# Substitutions in a minibinder against GlcG

The target is the bacterial protein GlcG.

Target sequence: MQSSLDLGEDEARLAIDACVAELKARKKTGSVAVADRHGELVGLLRMNGAGLATATIATNKVYTSSRLRQASGDLGRAAAEGGWDVHYHGDARYLGWEGGAPVFYRGDCVGSVAVSGLTGEEDFEIAQIGVTAILNSLD

Starting binder sequence: GKKKREKYIKELVKVLSKKGGKGVSYKDVSKDVKSATDKELKLIVKIVKEIVKKNKDYTAKKVRKYVDKNVKNPEEQINVMGYIFILLKRAAQ

Computed backbone of the complex, before any changes:
């Protein structure tokens, strides 16, 4: 029997609100996703005007970040540098595109946040704002 | 503990205010780093000082570079980076 901490609906709402506020401040649109420690979706918001693909991309970024306990862009860089393919994991849901960030709490990955719709660098920065909003809510 | 955190937060306010961060207050900075450990807060202070001293403007790429230079543990890198993004965003407003 195991127990673990997972991000829940309240954490997902907080991260989505923080990321959307930042996207709006930049006059941009995108999708924001939050997953639990298993990489399963807890929350997803596709802003009006965001490309339809951004929802799927953000979902796959959080899947990747939670399951591998790393930024989704780090996986893509490792694959490129190592001469292998992200899909060698045998799972089509893995995505090596920058923009997903794990949430580490008390030494454990409890979930992840991702943004899709801007550049990978911008997506990752905004996702990190969402991660920090979650962390500040947990104490 | 508590006095050390107050010192770090005051130092962050000072550094972030130095180059036009007019909306930077102790209350806001304290809230931004509420959940940072003492170790993380010490790293945040060090890295923010370095960024502000050497750059008039910053990018997410530059922030990541400074964090990676100063922090070896991947978990600490992610958490510290998030706090720094929020702090620098506040200072730019």
């Amino acid at each position: 029997m195991q127990s673990s901490l997972d991000l829940g609906e309240d954490e997902a709402r907080l991260a989505i609100d923080a990321c959307v506020a930042e996207l709006k401040a930049r006059k941009k649109t995108g999708s924001v996703a939050v997953a639990d420690r298993h990489g399963e979706l807890v929350g997803l918001l596709r802003m009006n005007g965001a490309g339809l693909a951004t929802a799927t991309i953000a979902t796959n970024k959080v899947y990747t970040s939670s399951r591998l306990r790393q930024a989704s862009g780090d996986l893509g860089r490792a694959a490129a540098e190592g001469g292998w393919d992200v899909h060698y994991h045998g799972d089509a849901r893995y995505l090596g595109w920058e923009g997903g960030a794990p949430v580490f709490y008390r030494g454990d990955c409890v979930g992840s946040v991702a943004v899709s719709g801007l550049t990978g660098e911008e997506d990752f920065e905004i996702a990190q704002i969402g991660v920090t909003a979650i962390l500040n809510s947990l104490d | 503990g508590k006095k050390k955190r107050e010192k770090y937060i005051k130092e962050l306010v000072k550094v972030l205010s130095k180059k036009g961060g007019k909306g930077v207050s102790y209350k806001d900075v304290s809230k931004d780093v509420k959940s940072a450990t003492d170790k993380e807060l010490k790293l945040i202070v060090k890295i923010v000082k370095e960024i502000v001293k050497k750059n008039k403007d910053y990018t997410a790429k530059k922030v990541r570079k400074y964090v990676d230079k100063n922090v070896k543990n991947p978990e600490e890198q992610i958490n510290v980076m998030g706090y720094i993004f929020i702090l620098l965003k506040r200072a730019a407003q």

Every structure and outcome here was predicted by computation, and none was measured at the bench.

1. The first round made K31L, V33I and M81F in the starting binder, the initial reference. K31 and V33 grazed target N136, and M81 rested against target F124. The predicted effect on binding was a large reduction. L31 gained a backbone hydrogen bond to N136, but F81 lay against target Q128, while binder I78 lost F124 and binder F85 lost Q128. The ring may have crowded its neighbours, though it was not tested alone.

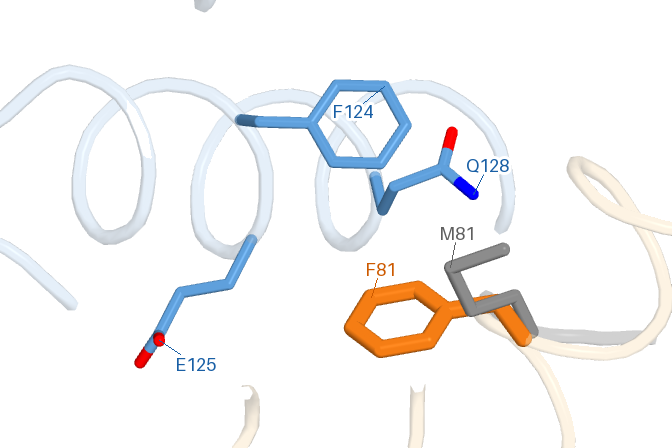
M81F near target F124, E125 and Q128, with the old side chain gray, the new one orange and target residues blue. Here and below, any dashes link polar atoms that lie close in one sampled model; a bond that most other predictions lack is treated as absent in the text.

2. A60N, R64K and I78V came together. A60 lay against target E121 and E125, R64 paired with target E98, and I78 sat on target P102, F104 and F124. The prediction placed this variant far below the reference. No reliable pose emerged, so the loss cannot be traced to a contact.

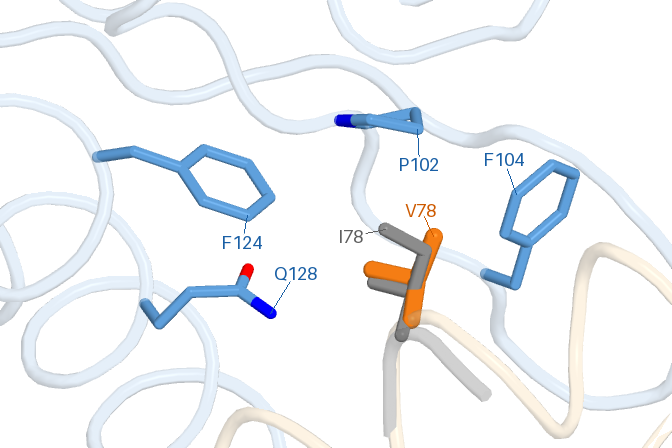
I78V near target P102, F104, F124 and Q128.

3. E75F replaced a helix 5 glutamate that leaned on target F104. The variant seemed, as modelled, to bind less strongly than the reference. F75 kept F104 and reached target G107, so the contacts do not explain the decline.

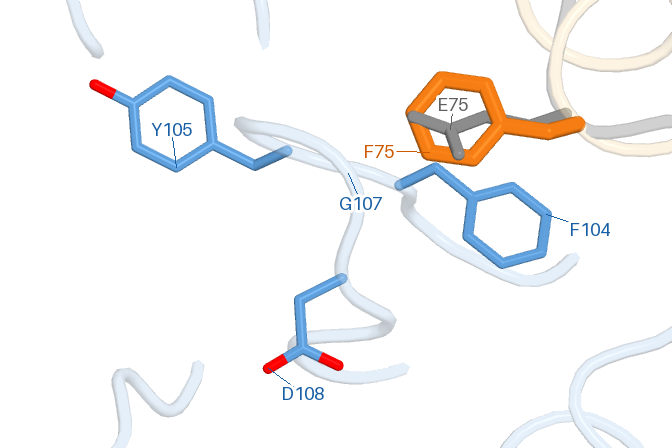
E75F near target F104, Y105, G107 and D108.

4. Next came K31R, F85L and K89R. K31 brushed target N136, F85 covered target E125 and Q128, and K89 formed a salt bridge with target E22. The computed effect was a large loss of binding. R89 kept the bridge and R31 made a backbone hydrogen bond to N136, but L85 no longer reached Q128. Losing the broad aromatic face is a plausible cause, though it was not isolated.

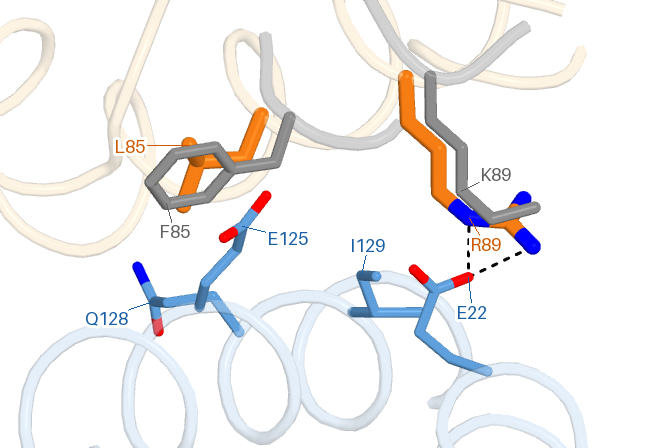
K89R and F85L near target E22, E125, Q128 and I129.

5. R64Q changed the helix 4 arginine that paired with target E98 and lay on target F124, close to the positive charge of target R77. It ranked below the reference in predicted binding. Q64 only skimmed target D74, R77 and F124. Arginine's reach and charge probably outweighed any repulsion from R77.

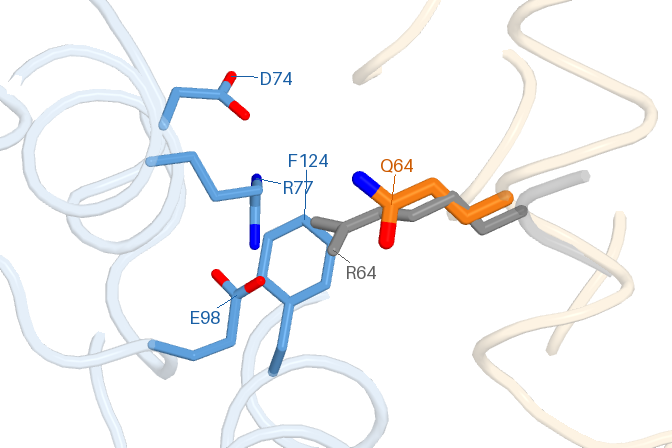
R64Q near target D74, R77, E98 and F124.

6. This round combined K61S, E75D and F85M. K61 made a backbone hydrogen bond to target E121, E75 touched target F104, and F85 lay across target E125 and Q128. The variant was predicted to bind far less strongly than the reference. It could not be placed with confidence, leaving the cause open.

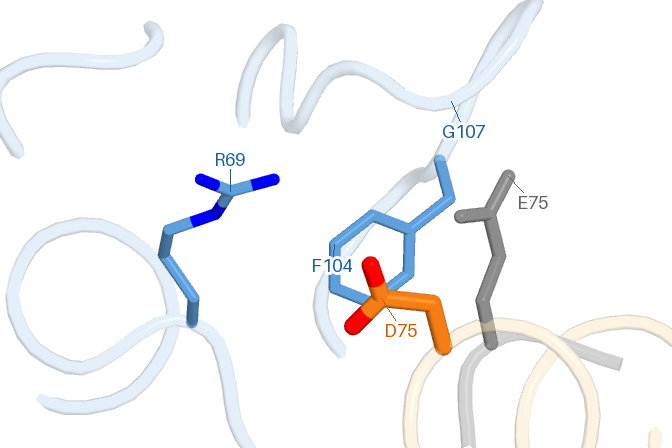
E75D near target R69, F104 and G107.

7. T59K, A60N and R64I altered helix 4 and the preceding loop. T59 grazed target E121, A60 met target E121 and E125, and R64 engaged target E98 and F124. The effect on modelled binding was a steep drop. The pose was uncertain, but isoleucine cannot form a salt bridge, which may have contributed.

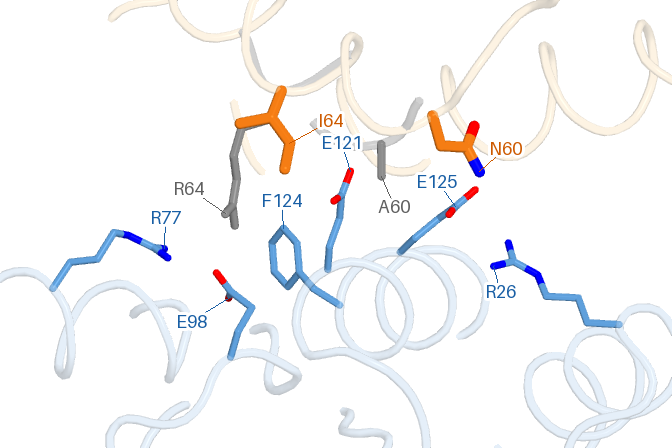
A60N and R64I, overlaid on the earlier design's pose, near target E98, E121, F124 and E125.

8. G82M added a side chain where helix 5 passed target Q128 and T132 with only faint contact. The calculation put it far below the reference, with no dependable pose. Glycine probably lets the two helices approach closely, leaving no room for methionine.

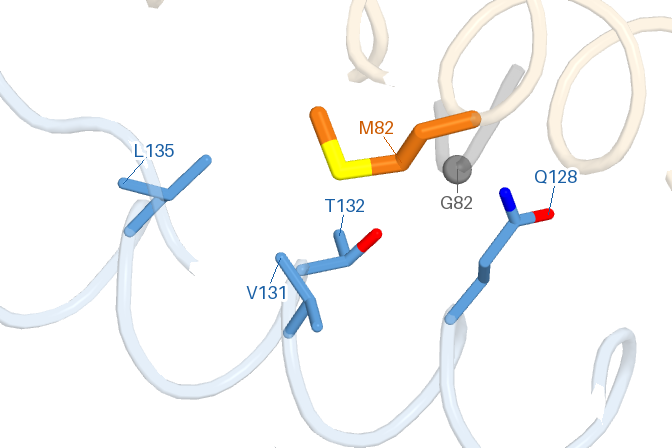
G82M near target Q128, V131, T132 and L135.

9. S35G removed a loop serine that hydrogen-bonded to the backbone of target L135 and made a backbone hydrogen bond to target N136. The variant was expected to bind more strongly, and it became the reference. G35 kept only the bond to N136, while binder Y83 gained its own hydrogen bond to that residue. Glycine's backbone freedom may have let this region settle better against the target helix.

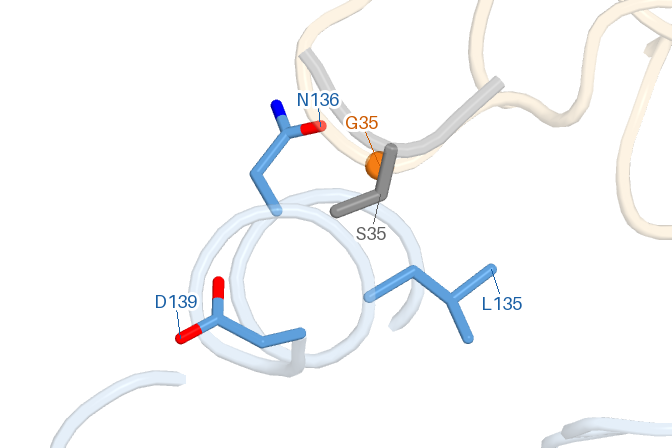
S35G near target L135, N136 and D139.

10. M81L, G82F and Y83I changed consecutive residues of helix 5. M81 touched target F124, G82 faced target Q128 and T132, and Y83 contacted target T132, L135 and N136. Against the new reference, the predicted effect was a large reduction in binding. No convincing pose was found. Bulk at position 82 is a suspect, given G82M, but the other substitutions may also have hurt.

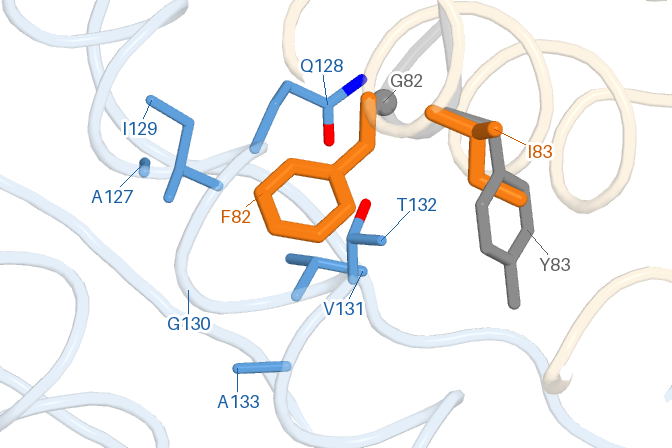
G82F and Y83I, overlaid on the earlier design's pose, near target Q128, I129, V131 and T132.

11. N79Q lengthened an asparagine that hydrogen-bonded to the backbone of target F104 and rested on target L135. Modelling placed it below the reference. Q79 touched F104 without the hydrogen bond, binder I78 lost F104, and binder Y83 lost its bond to target N136. The extra methylene probably carried the amide past its partner.

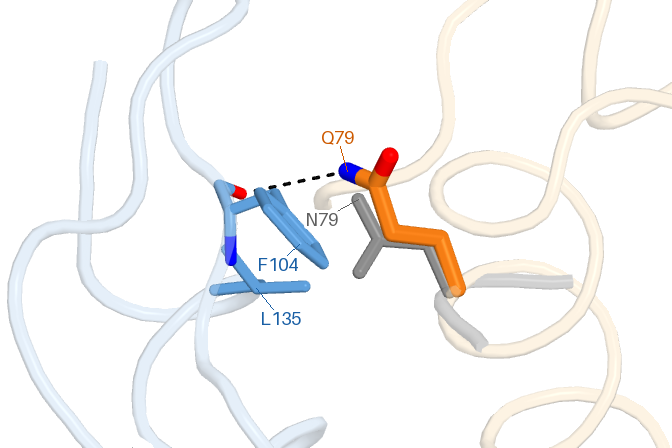
N79Q near target F104 and L135.

12. G35T, A60H and R64D followed. G35 and A60 made backbone hydrogen bonds to target N136 and E121 respectively, and R64 paired with target E98. In the prediction, this variant appeared to bind far more weakly than the reference. Its placement was unresolved, though an aspartate near E98 could well be repelled.

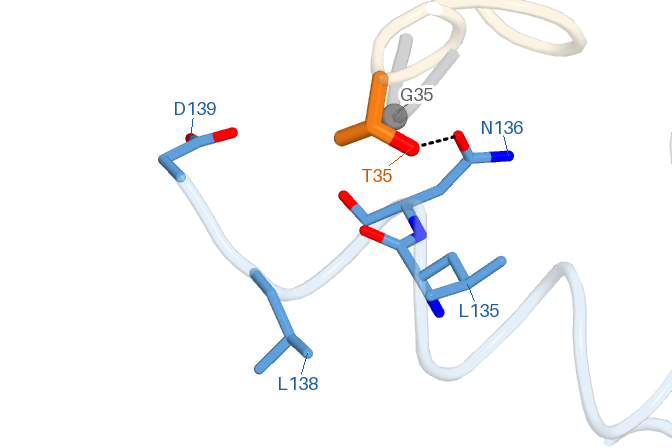
G35T near target L135, N136, L138 and D139.

13. A92S changed a residue near the binder's C terminus that had no lasting target contact. The computed effect on binding was neutral, and the reference was kept. S92 likewise stayed off the target, which probably explains the result.

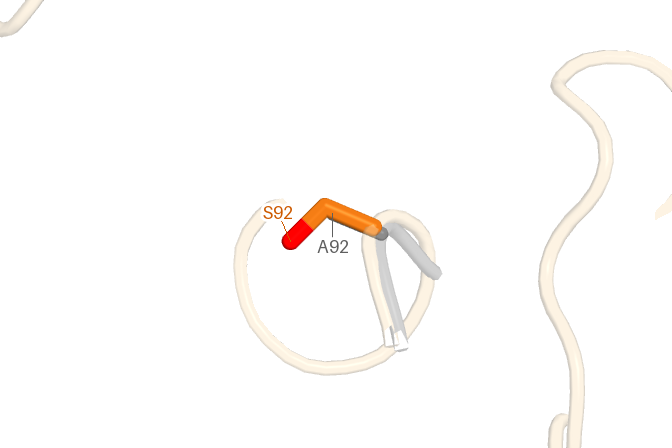
A92S, with no target residue close enough to draw.

14. D28E, A60L and M81A were tried together. D28 had no stable target contact, A60 sat against target E121, and M81 lay on target F124. The prediction ranked the variant above the reference, and all three substitutions were carried forward. L60 spread over target F124, E125 and Q128, with a backbone hydrogen bond to E125, while E28 and A81 made no persistent contact. Binder F85 and K89 gained target I129, although some polar contacts went, including binder R64's bridge to target E98. Leucine may have filled space that methionine vacated, but no variant separated their contributions.

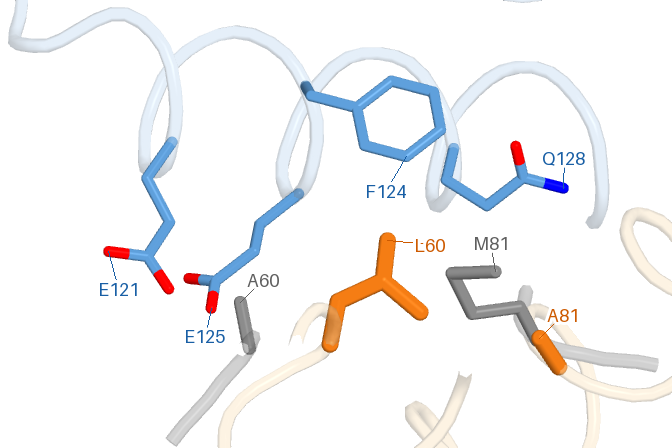
A60L and M81A near target E121, F124, E125 and Q128.

15. This round made E6K, K62E and I78N. Only I78 had steady contacts, lying on target P102 and F104 with a backbone hydrogen bond to target Q128. The variant was modelled as binding far less strongly than the reference. N78 still touched P102 and F104 and hydrogen-bonded to the P102 backbone, but lost the Q128 bond. A polar amide probably suits this hydrophobic patch poorly, though the charge reversals may also have mattered.

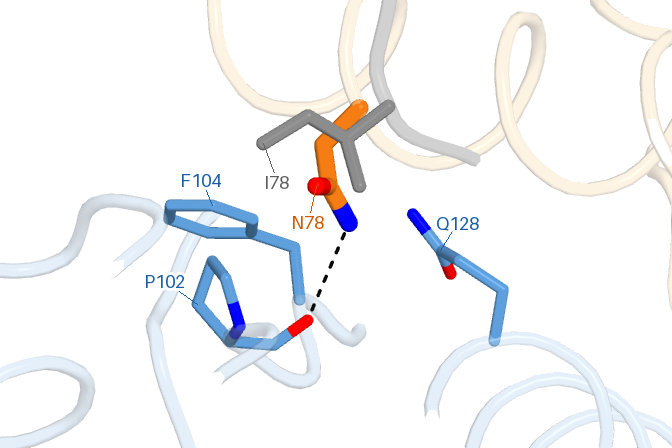
I78N near target P102, F104 and Q128.

16. N79V replaced the amide that bonded to the backbone of target F104 and touched target L135. The result was a large fall in predicted binding. V79 kept L135, but its side chain cannot make the hydrogen bond, and binder L60 lost its contact with target Q128 and its bond to target E125. The asparagine may help position the wider interface.

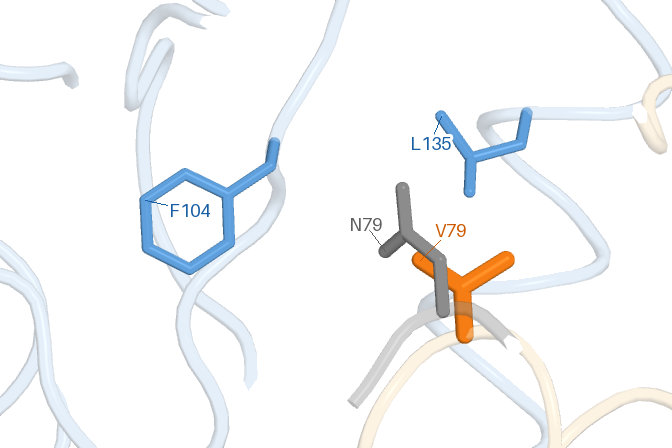
N79V near target F104 and L135.

17. D32F, R64Y and I78M came next. D32 made a backbone hydrogen bond to target N136, R64 now paired with target D74, and I78 sat on target P102 and F104. The computation placed the variant below the reference. F32 kept its bond and M78 added target A101 and F124, but Y64 lost the salt bridge, and binder K31 and K34 lost contacts with N136. The added packing perhaps could not repay these losses.

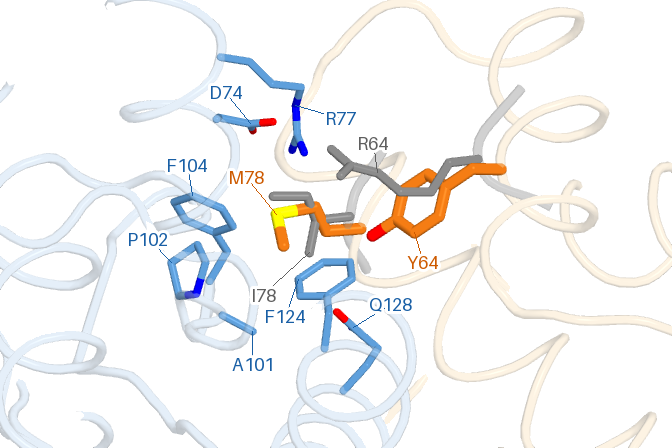
I78M and R64Y near target D74, R77, P102, F104 and F124.

18. N79Q was tried on the current reference, where N79 still bonded to the backbone of target F104 and touched target L135. The variant was predicted to bind far less strongly. Q79 again met F104 without a hydrogen bond, supporting the inference that the amide's exact reach matters.

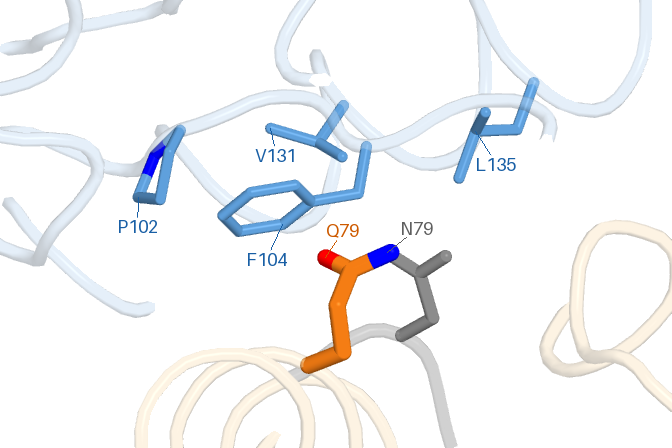
N79Q near target P102, F104, V131 and L135.

The best design came from round 14 and carried D28E, S35G, A60L and M81A. Its interface was confidently modelled, and its predicted binding was far better than the starting binder's.

Final binder sequence: GKKKREKYIKELVKVLSKKGGKGVSYKEVSKDVKGATDKELKLIVKIVKEIVKKNKDYTLKKVRKYVDKNVKNPEEQINVAGYIFILLKRAAQ

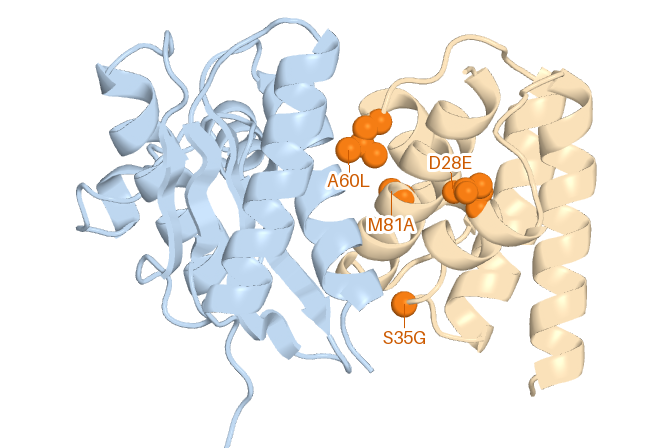
The final complex, with the target pale blue, the binder pale orange and side chains that differ from the start as orange spheres.

Against GlcG, the predictions favor hydrophobic packing bordered by well-placed polar groups. Binder I78 covers target P102 and F104, leucine at 60 (tested alongside alanine at 81) covers target F124, E125 and Q128, and binder F85 lies on target E125 and I129. Single substitutions support asparagine at binder 79 for the target F104 backbone, arginine at 64 within reach of target D74 or E98, glutamate over phenylalanine at 75, and glycine at both 35 and 82. The predictions argue against bulk at 82, a longer or nonpolar side chain at 79 and loss of the positive charge at 64. Less certainly, since these came with other changes, they disfavor a polar residue at 78, an aromatic ring at 81 and a smaller side chain at 85.